The starting design was an antibody Fv set against an HTH cro/C1-type domain-containing protein. Every structure and outcome described here was predicted by computation, and none was measured in an experiment.

Target sequence: MKNRVKEFRIEYGITQQELADKVSVSSRTIISLEKQKYNPSVLLAYKIASVFNLSIEETFIFDEDDK

Starting design: VH: QVQLVQSGAEVKKPGESLKISCKGSGYDFGKYQVGWVRQKPGKGLEWVGIIVLKYDQIRYSPSFQGLVTFSADKSSSTAYLQWSSLQASDTAIYYCARFVLLDGEQAIDVWGQGTTVTVSS VL: QSVLTQPPSASGTPGQRVTISCSGGSSNIGSNGVNWYQQLPATAPKLLIYNNNQRASGVSDRFSGSKSGTSASLAISGLQSVDEADYFCAALDDSTFRWLFGGGTKLTVL

Numbering runs sequentially along each chain, and antibody residues are marked VH or VL. The Fv sat over the end of a target helix and the loop that follows it. Target Ile10 lay against VH Gln106, VL Leu92 and VL Phe97, while VH Gln33 hydrogen-bonded to the backbone of target Ile10 and Glu11. Around this centre, VH Lys54 and Arg59 paired with target Glu11 and Glu18, and VL Ser31 and Asn32 held target Lys6.

## VL position 94

The first variant carried VL D94S, in CDR-L3. The aspartate had formed salt bridges with target Lys6 and Arg9 and rested against Gln16, close to the like-charged Glu34.

The variant was a better predicted binder and became the incumbent. VL Ser94 hydrogen-bonded to target Arg9, stayed against Gln16 and added a backbone-to-backbone hydrogen bond with it. Target Lys6 found a new partner in VH Glu105. A small, neutral hydroxyl probably suited this site of mixed charge because it could engage Arg9 without repelling Glu34.

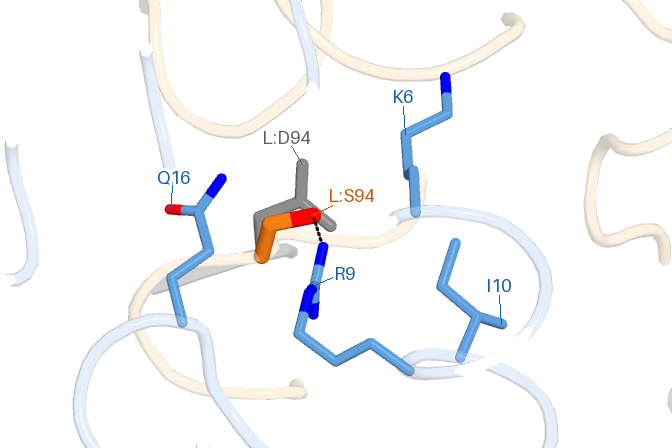
VL D94S beside target Lys6, Arg9, Ile10 and Gln16, with the old side chain in gray, the new one in orange and the target residues in blue. The close-ups each come from a single predicted structure, whose polar contacts are dashed; the description keeps to bonds found in a majority of the models.

## VH 33 and 55 with VL 92

Next came VH Q33F, VH Y55R and VL L92W together. VH Gln33 had bonded to the backbone of target Ile10 and Glu11, VH Tyr55 had lain against Glu11 and Tyr12, and VL Leu92 had touched Ile10.

The predicted effect was strongly negative, and the Fv could no longer be placed reliably on the target. Phenylalanine has no side-chain hydrogen-bond donor, tryptophan may have crowded the space beside target Ile10, and arginine replaced a ring with a flexible, charged chain. Any of these could have been responsible.

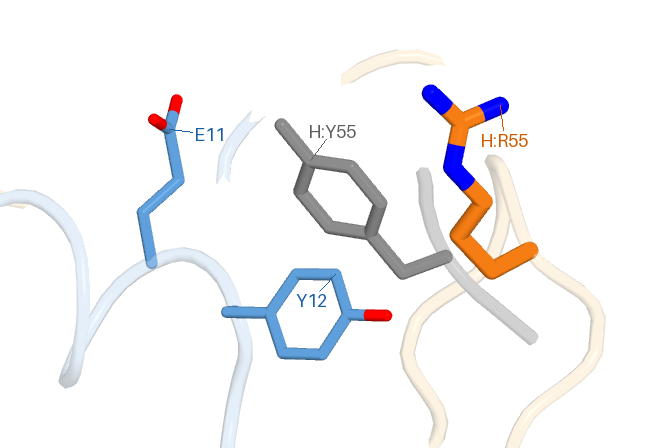
VH Y55R near target Glu11 and Tyr12, with the variant superimposed on the earlier design's pose.

## VH 55 and 99

This variant combined VH Y55H with VH F99Y. The tyrosine in CDR-H2 had rested on target Glu11 and Tyr12, whereas the phenylalanine in CDR-H3 had made no lasting contact.

The pair was expected to enhance affinity, and both changes were carried forward. VH His55 kept the same neighbours, VH Tyr99 remained off the target, and VH Leu101 now leaned on target Ile10. A smaller polar ring may have fitted well beside Glu11, or the added hydroxyl may have adjusted CDR-H3. The credit could not be divided.

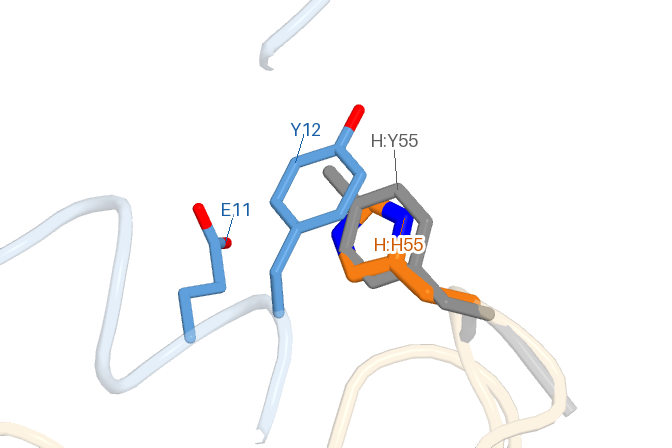
VH Y55H alongside target Glu11 and Tyr12.

## VH 57 with VL 32

VH Q57K was paired with VL N32T. In the incumbent, VH Gln57 lay against target Gly13, and VL Asn32 only grazed Lys6 and Ile10.

By the model, this variant was less likely to bind, and it was set aside. VH Lys57 brushed target Tyr12 and Ile14, while VL Thr32 retained only a faint contact with Lys6. The lost fit against Gly13 could have mattered, as could the shorter reach of threonine's polar group.

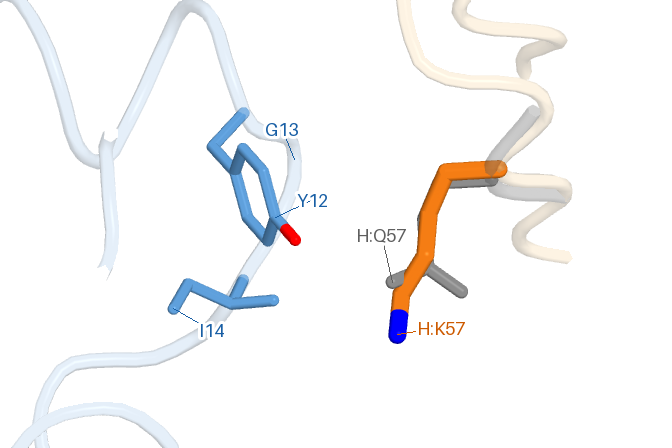
VH Q57K near target Tyr12, Gly13 and Ile14.

## VH 54 and 59 with VL 94

The changes here were VH K54T, VH R59K and VL S94K. VH Lys54 had paired with target Glu11, and VH Arg59 had bound both Glu18 and the backbone of Gly13. VL Ser94 had bonded to Arg9 and Gln16.

The result was a far poorer predicted binder, with no dependable binding orientation. Threonine could not supply the charge for target Glu11, and lysine lacks the broad guanidinium group that lets arginine serve several partners. VL Lys94 also put a positive charge where target Lys6 and Arg9 had been. Each was a plausible cost, but none was isolated.

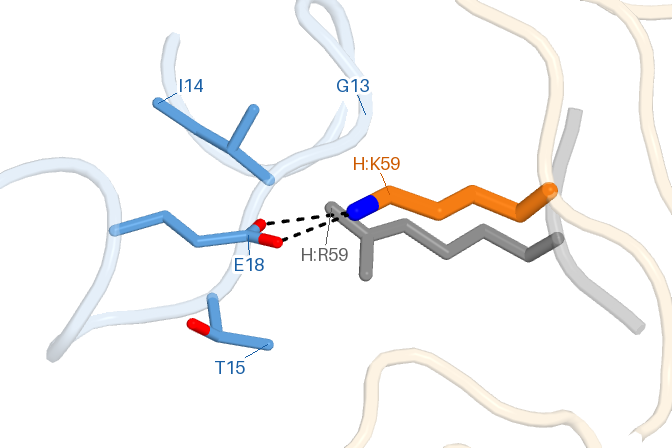
VH R59K with target Gly13, Ile14, Thr15 and Glu18.

## VH 57 alone

VH Q57K was then made by itself, replacing the glutamine that lay against target Gly13.

Predicted binding was essentially unchanged, and the incumbent stayed. VH Lys57 settled against target Tyr12, while VH His55 lost its contact with Glu11, perhaps an even trade. The earlier setback therefore seemed to stem from VL N32T, alone or in combination with the lysine.

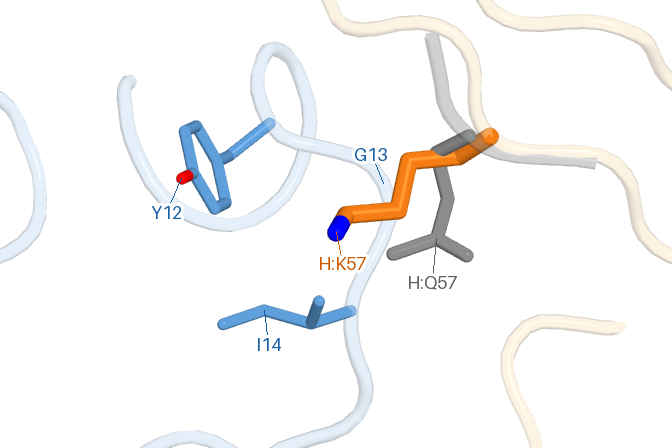
VH Q57K with target Tyr12, Gly13 and Ile14.

## VH 28 and 31 with VL 99

This variant introduced VH D28T and VH K31D in CDR-H1, along with VL W99Y in CDR-L3. None of the old residues had touched the target consistently.

Together the changes were expected to help, and all three entered the incumbent. The new residues made no stable contact either, so the contacts did not explain the gain. An indirect effect on loop shape or overall charge was possible.

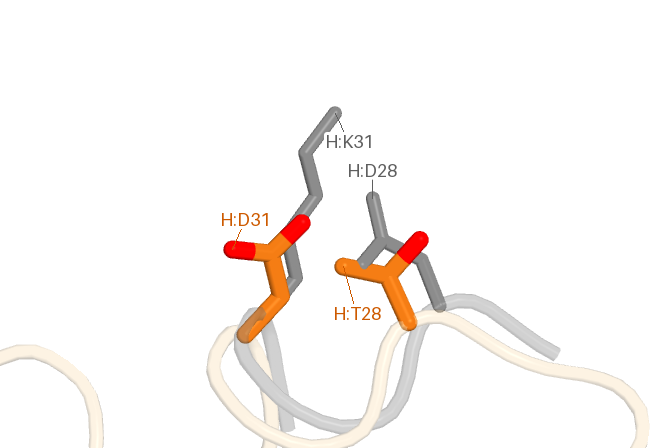
VH D28T and VH K31D, with no target residue near enough to be drawn.

## Lysine at VH 57 with VH 106

VH Q57K was now combined with VH Q106L. In the new incumbent, VH Gln57 merely skimmed target Tyr12, Gly13 and Ile14, while VH Gln106 pressed against Ile10.

The predicted effect was neutral, and neither change was kept. VH Lys57 rested on target Tyr12, and VH Leu106 took over the contact with Ile10. Leucine is a natural partner for isoleucine, but the methylene groups of glutamine may already have covered that surface adequately.

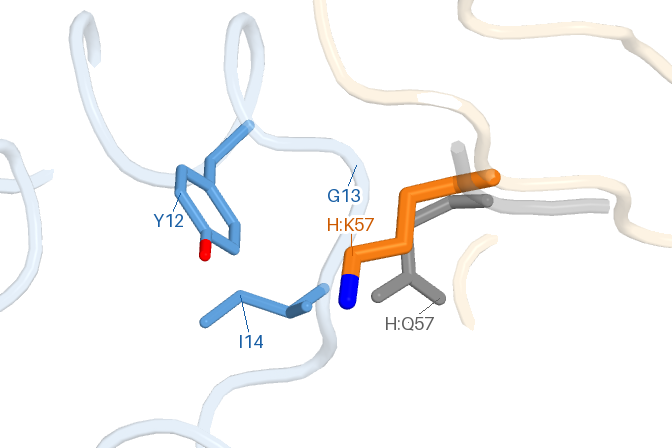
VH Q57K next to target Tyr12, Gly13 and Ile14.

## VH 104 with VL 92 and 96

VH G104A, VL L92P and VL T96V were made together. VH Gly104 had lightly touched target Glu7 and Ile10, VL Leu92 had nestled against Ile10, and VL Thr96 had grazed Thr15.

The combination was expected to reduce affinity sharply and was discarded. VH Ala104 and VL Val96 stayed marginal, near target Glu7 and Thr15 respectively, but VL Pro92 no longer held Ile10. Target Glu11 also lost its backbone bond to VH Gln33 and its salt bridge to VH Lys54. Proline, which restricts the backbone and has less reach than leucine, was a likely culprit, although replacing a flexible glycine could also have distorted CDR-H3.

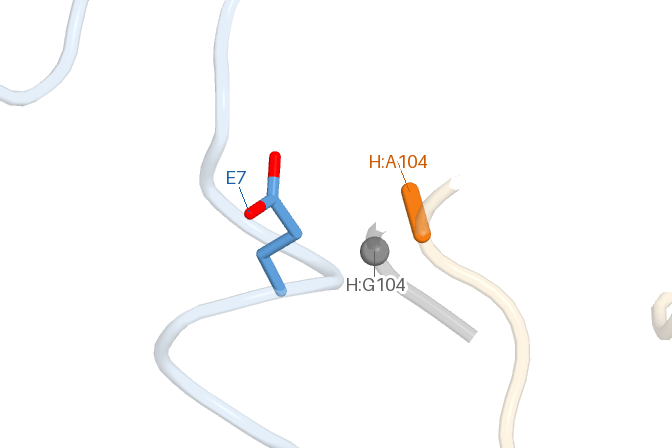
VH G104A near target Glu7.

## VH 106 alone

The single change VH Q106L replaced the CDR-H3 glutamine lying against target Ile10.

The variant was about as likely to bind as the incumbent, by the model, and was not adopted. Leucine touched the same isoleucine, which suggested that this position supplied surface contact and had no particular need for an amide.

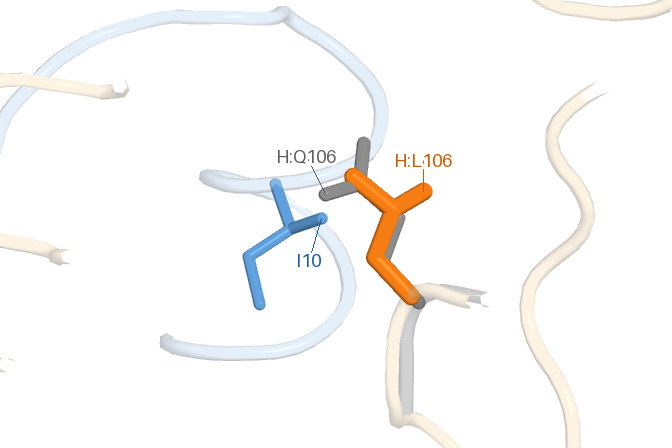
VH Q106L against target Ile10.

## VH 57 with VL 94

VH Q57V was joined by VL S94D, which restored the original aspartate. VH Gln57 had skimmed target Tyr12, Gly13 and Ile14, and VL Ser94 had hydrogen-bonded to Arg9 and the Gln16 backbone.

This pair was expected to hurt, so the incumbent remained. VH Val57 made only slight contact with target Tyr12 and Gly13. VL Asp94 formed a salt bridge with Arg9 and kept the Gln16 backbone bond, but again sat near Glu34. That repulsion may have outweighed the ion pair, though the valine could not yet be cleared.

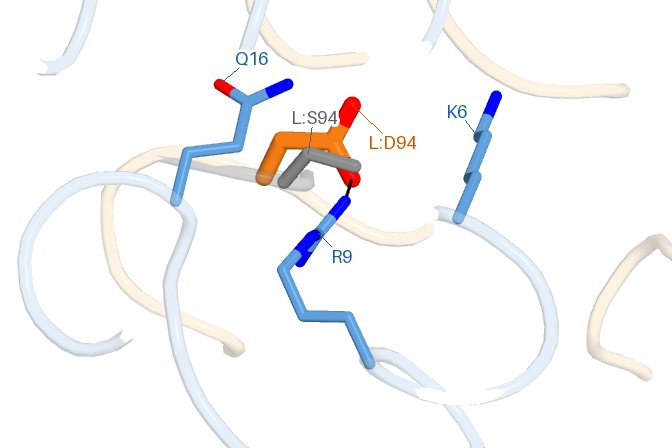
VL S94D among target Lys6, Arg9 and Gln16.

## VH 106 with VL 94

VL S94D was next paired with VH Q106L, replacing the serine bonded to target Arg9 and Gln16 and the glutamine beside Ile10.

A poorer predicted binder resulted, and it was dropped. VH Leu106 maintained the Ile10 contact. VL Asp94 again engaged target Arg9 and Gln16 close to Glu34, and this time the salt bridge between VH Glu105 and target Lys6 disappeared. Since the leucine alone had been neutral, the aspartate was the probable cause. Its salt bridge seemed not to repay the cost of a like-charged neighbour.

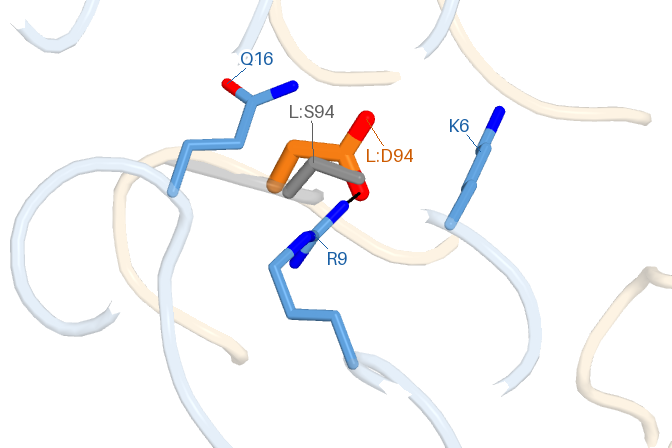
VL S94D with target Lys6, Arg9 and Gln16.

## Valine at VH 57 with VH 106

This variant carried VH Q57V and VH Q106L. The former glutamine had brushed target Tyr12, Gly13 and Ile14, and the latter had rested on Ile10.

The changes were expected neither to help nor to hurt, and were left out. VH Val57 stayed loosely beside target Tyr12 and Gly13, and VH Leu106 covered Ile10. Both substitutions thus appeared tolerable, strengthening the case that VL Asp94 had caused the two preceding losses.

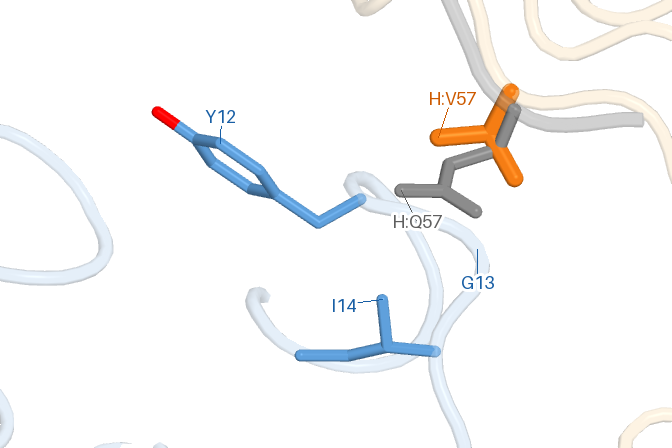
VH Q57V near target Tyr12, Gly13 and Ile14.

## VL 31 and 97

VL S31A was combined with VL F97D. The serine had bonded to target Lys6 through its own backbone, while the phenylalanine ring had spread across Ile10, Gly13 and Ile14.

By the model, the variant was much less likely to bind, and it was rejected. VL Ala31 preserved the backbone bond, which needs no hydroxyl. VL Asp97 left the nonpolar patch, pairing with target Arg9 and touching Thr15. VL Ser94 lost its hydrogen bonds to Arg9 and Gln16, and VH Lys54 lost its salt bridge to Glu11. Removing the ring probably did most of the damage, although that change was not made alone.

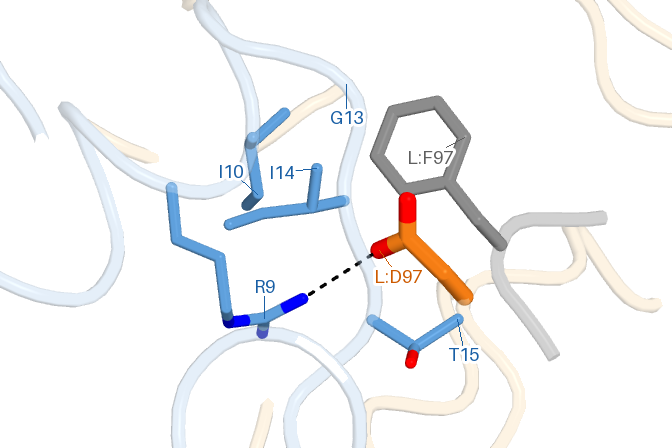
VL F97D with target Arg9, Ile10, Gly13, Ile14 and Thr15.

## Lysine at VH 57 revisited

VH Q57K was made alone on the current incumbent, whose glutamine lightly touched target Tyr12, Gly13 and Ile14.

Expected affinity stayed about level, and the glutamine was retained. The lysine grazed the same residues, consistent with a peripheral position where side-chain identity mattered little.

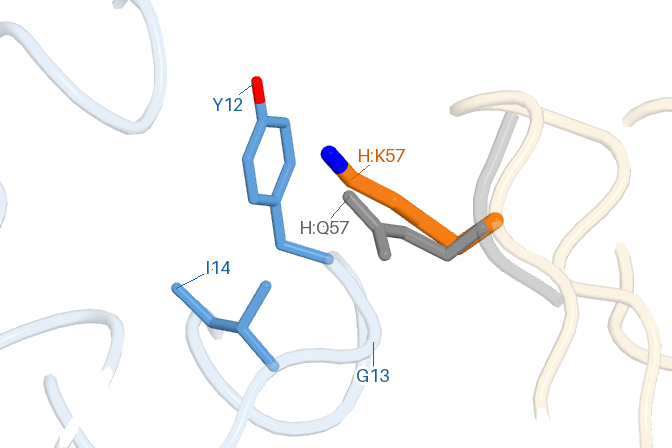
VH Q57K beside target Tyr12, Gly13 and Ile14.

The best design overall carried VH D28T, K31D, Y55H and F99Y, with VL D94S and W99Y. It was a far better predicted binder than the start, and its interface was modelled with confidence.

Final design: VH: QVQLVQSGAEVKKPGESLKISCKGSGYTFGDYQVGWVRQKPGKGLEWVGIIVLKHDQIRYSPSFQGLVTFSADKSSSTAYLQWSSLQASDTAIYYCARYVLLDGEQAIDVWGQGTTVTVSS VL: QSVLTQPPSASGTPGQRVTISCSGGSSNIGSNGVNWYQQLPATAPKLLIYNNNQRASGVSDRFSGSKSGTSASLAISGLQSVDEADYFCAALDSSTFRYLFGGGTKLTVL

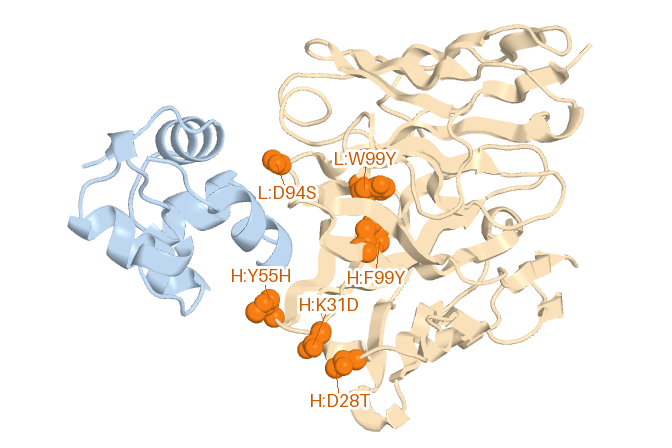
The whole final complex, with the target in pale blue, the Fv in pale orange and the side chains that differ from the start as orange spheres.

Against this target, the predictions favored nonpolar cover for Ile10 and the adjoining Gly13 and Ile14. An aromatic ring at VL 97 and leucines at VL 92 and VH 101 supplied it, with either glutamine or leucine at VH 106. Polar contacts surrounded that patch: glutamine at VH 33 for the target backbone, lysine at VH 54 for Glu11, arginine at VH 59 for Gly13 and Glu18, and VH Glu105, VL Asn32 and the VL 31 backbone for Lys6. Histidine at VH 55 suited target Glu11 and Tyr12, while VH 57 tolerated glutamine, lysine or valine.

The best-supported preference was for a small, neutral hydrogen-bonding residue at VL 94, where aspartate met target Glu34 as well as Arg9. On the evidence of combined changes only, the predictions also argued against acid at VL 97, proline or tryptophan at VL 92, threonine at VL 32, and disturbing the polar anchors at VH 33, 54 and 59. They favored keeping the cover on target Ile10 intact, and judging any new salt bridge by the charges around it and the contacts it displaces.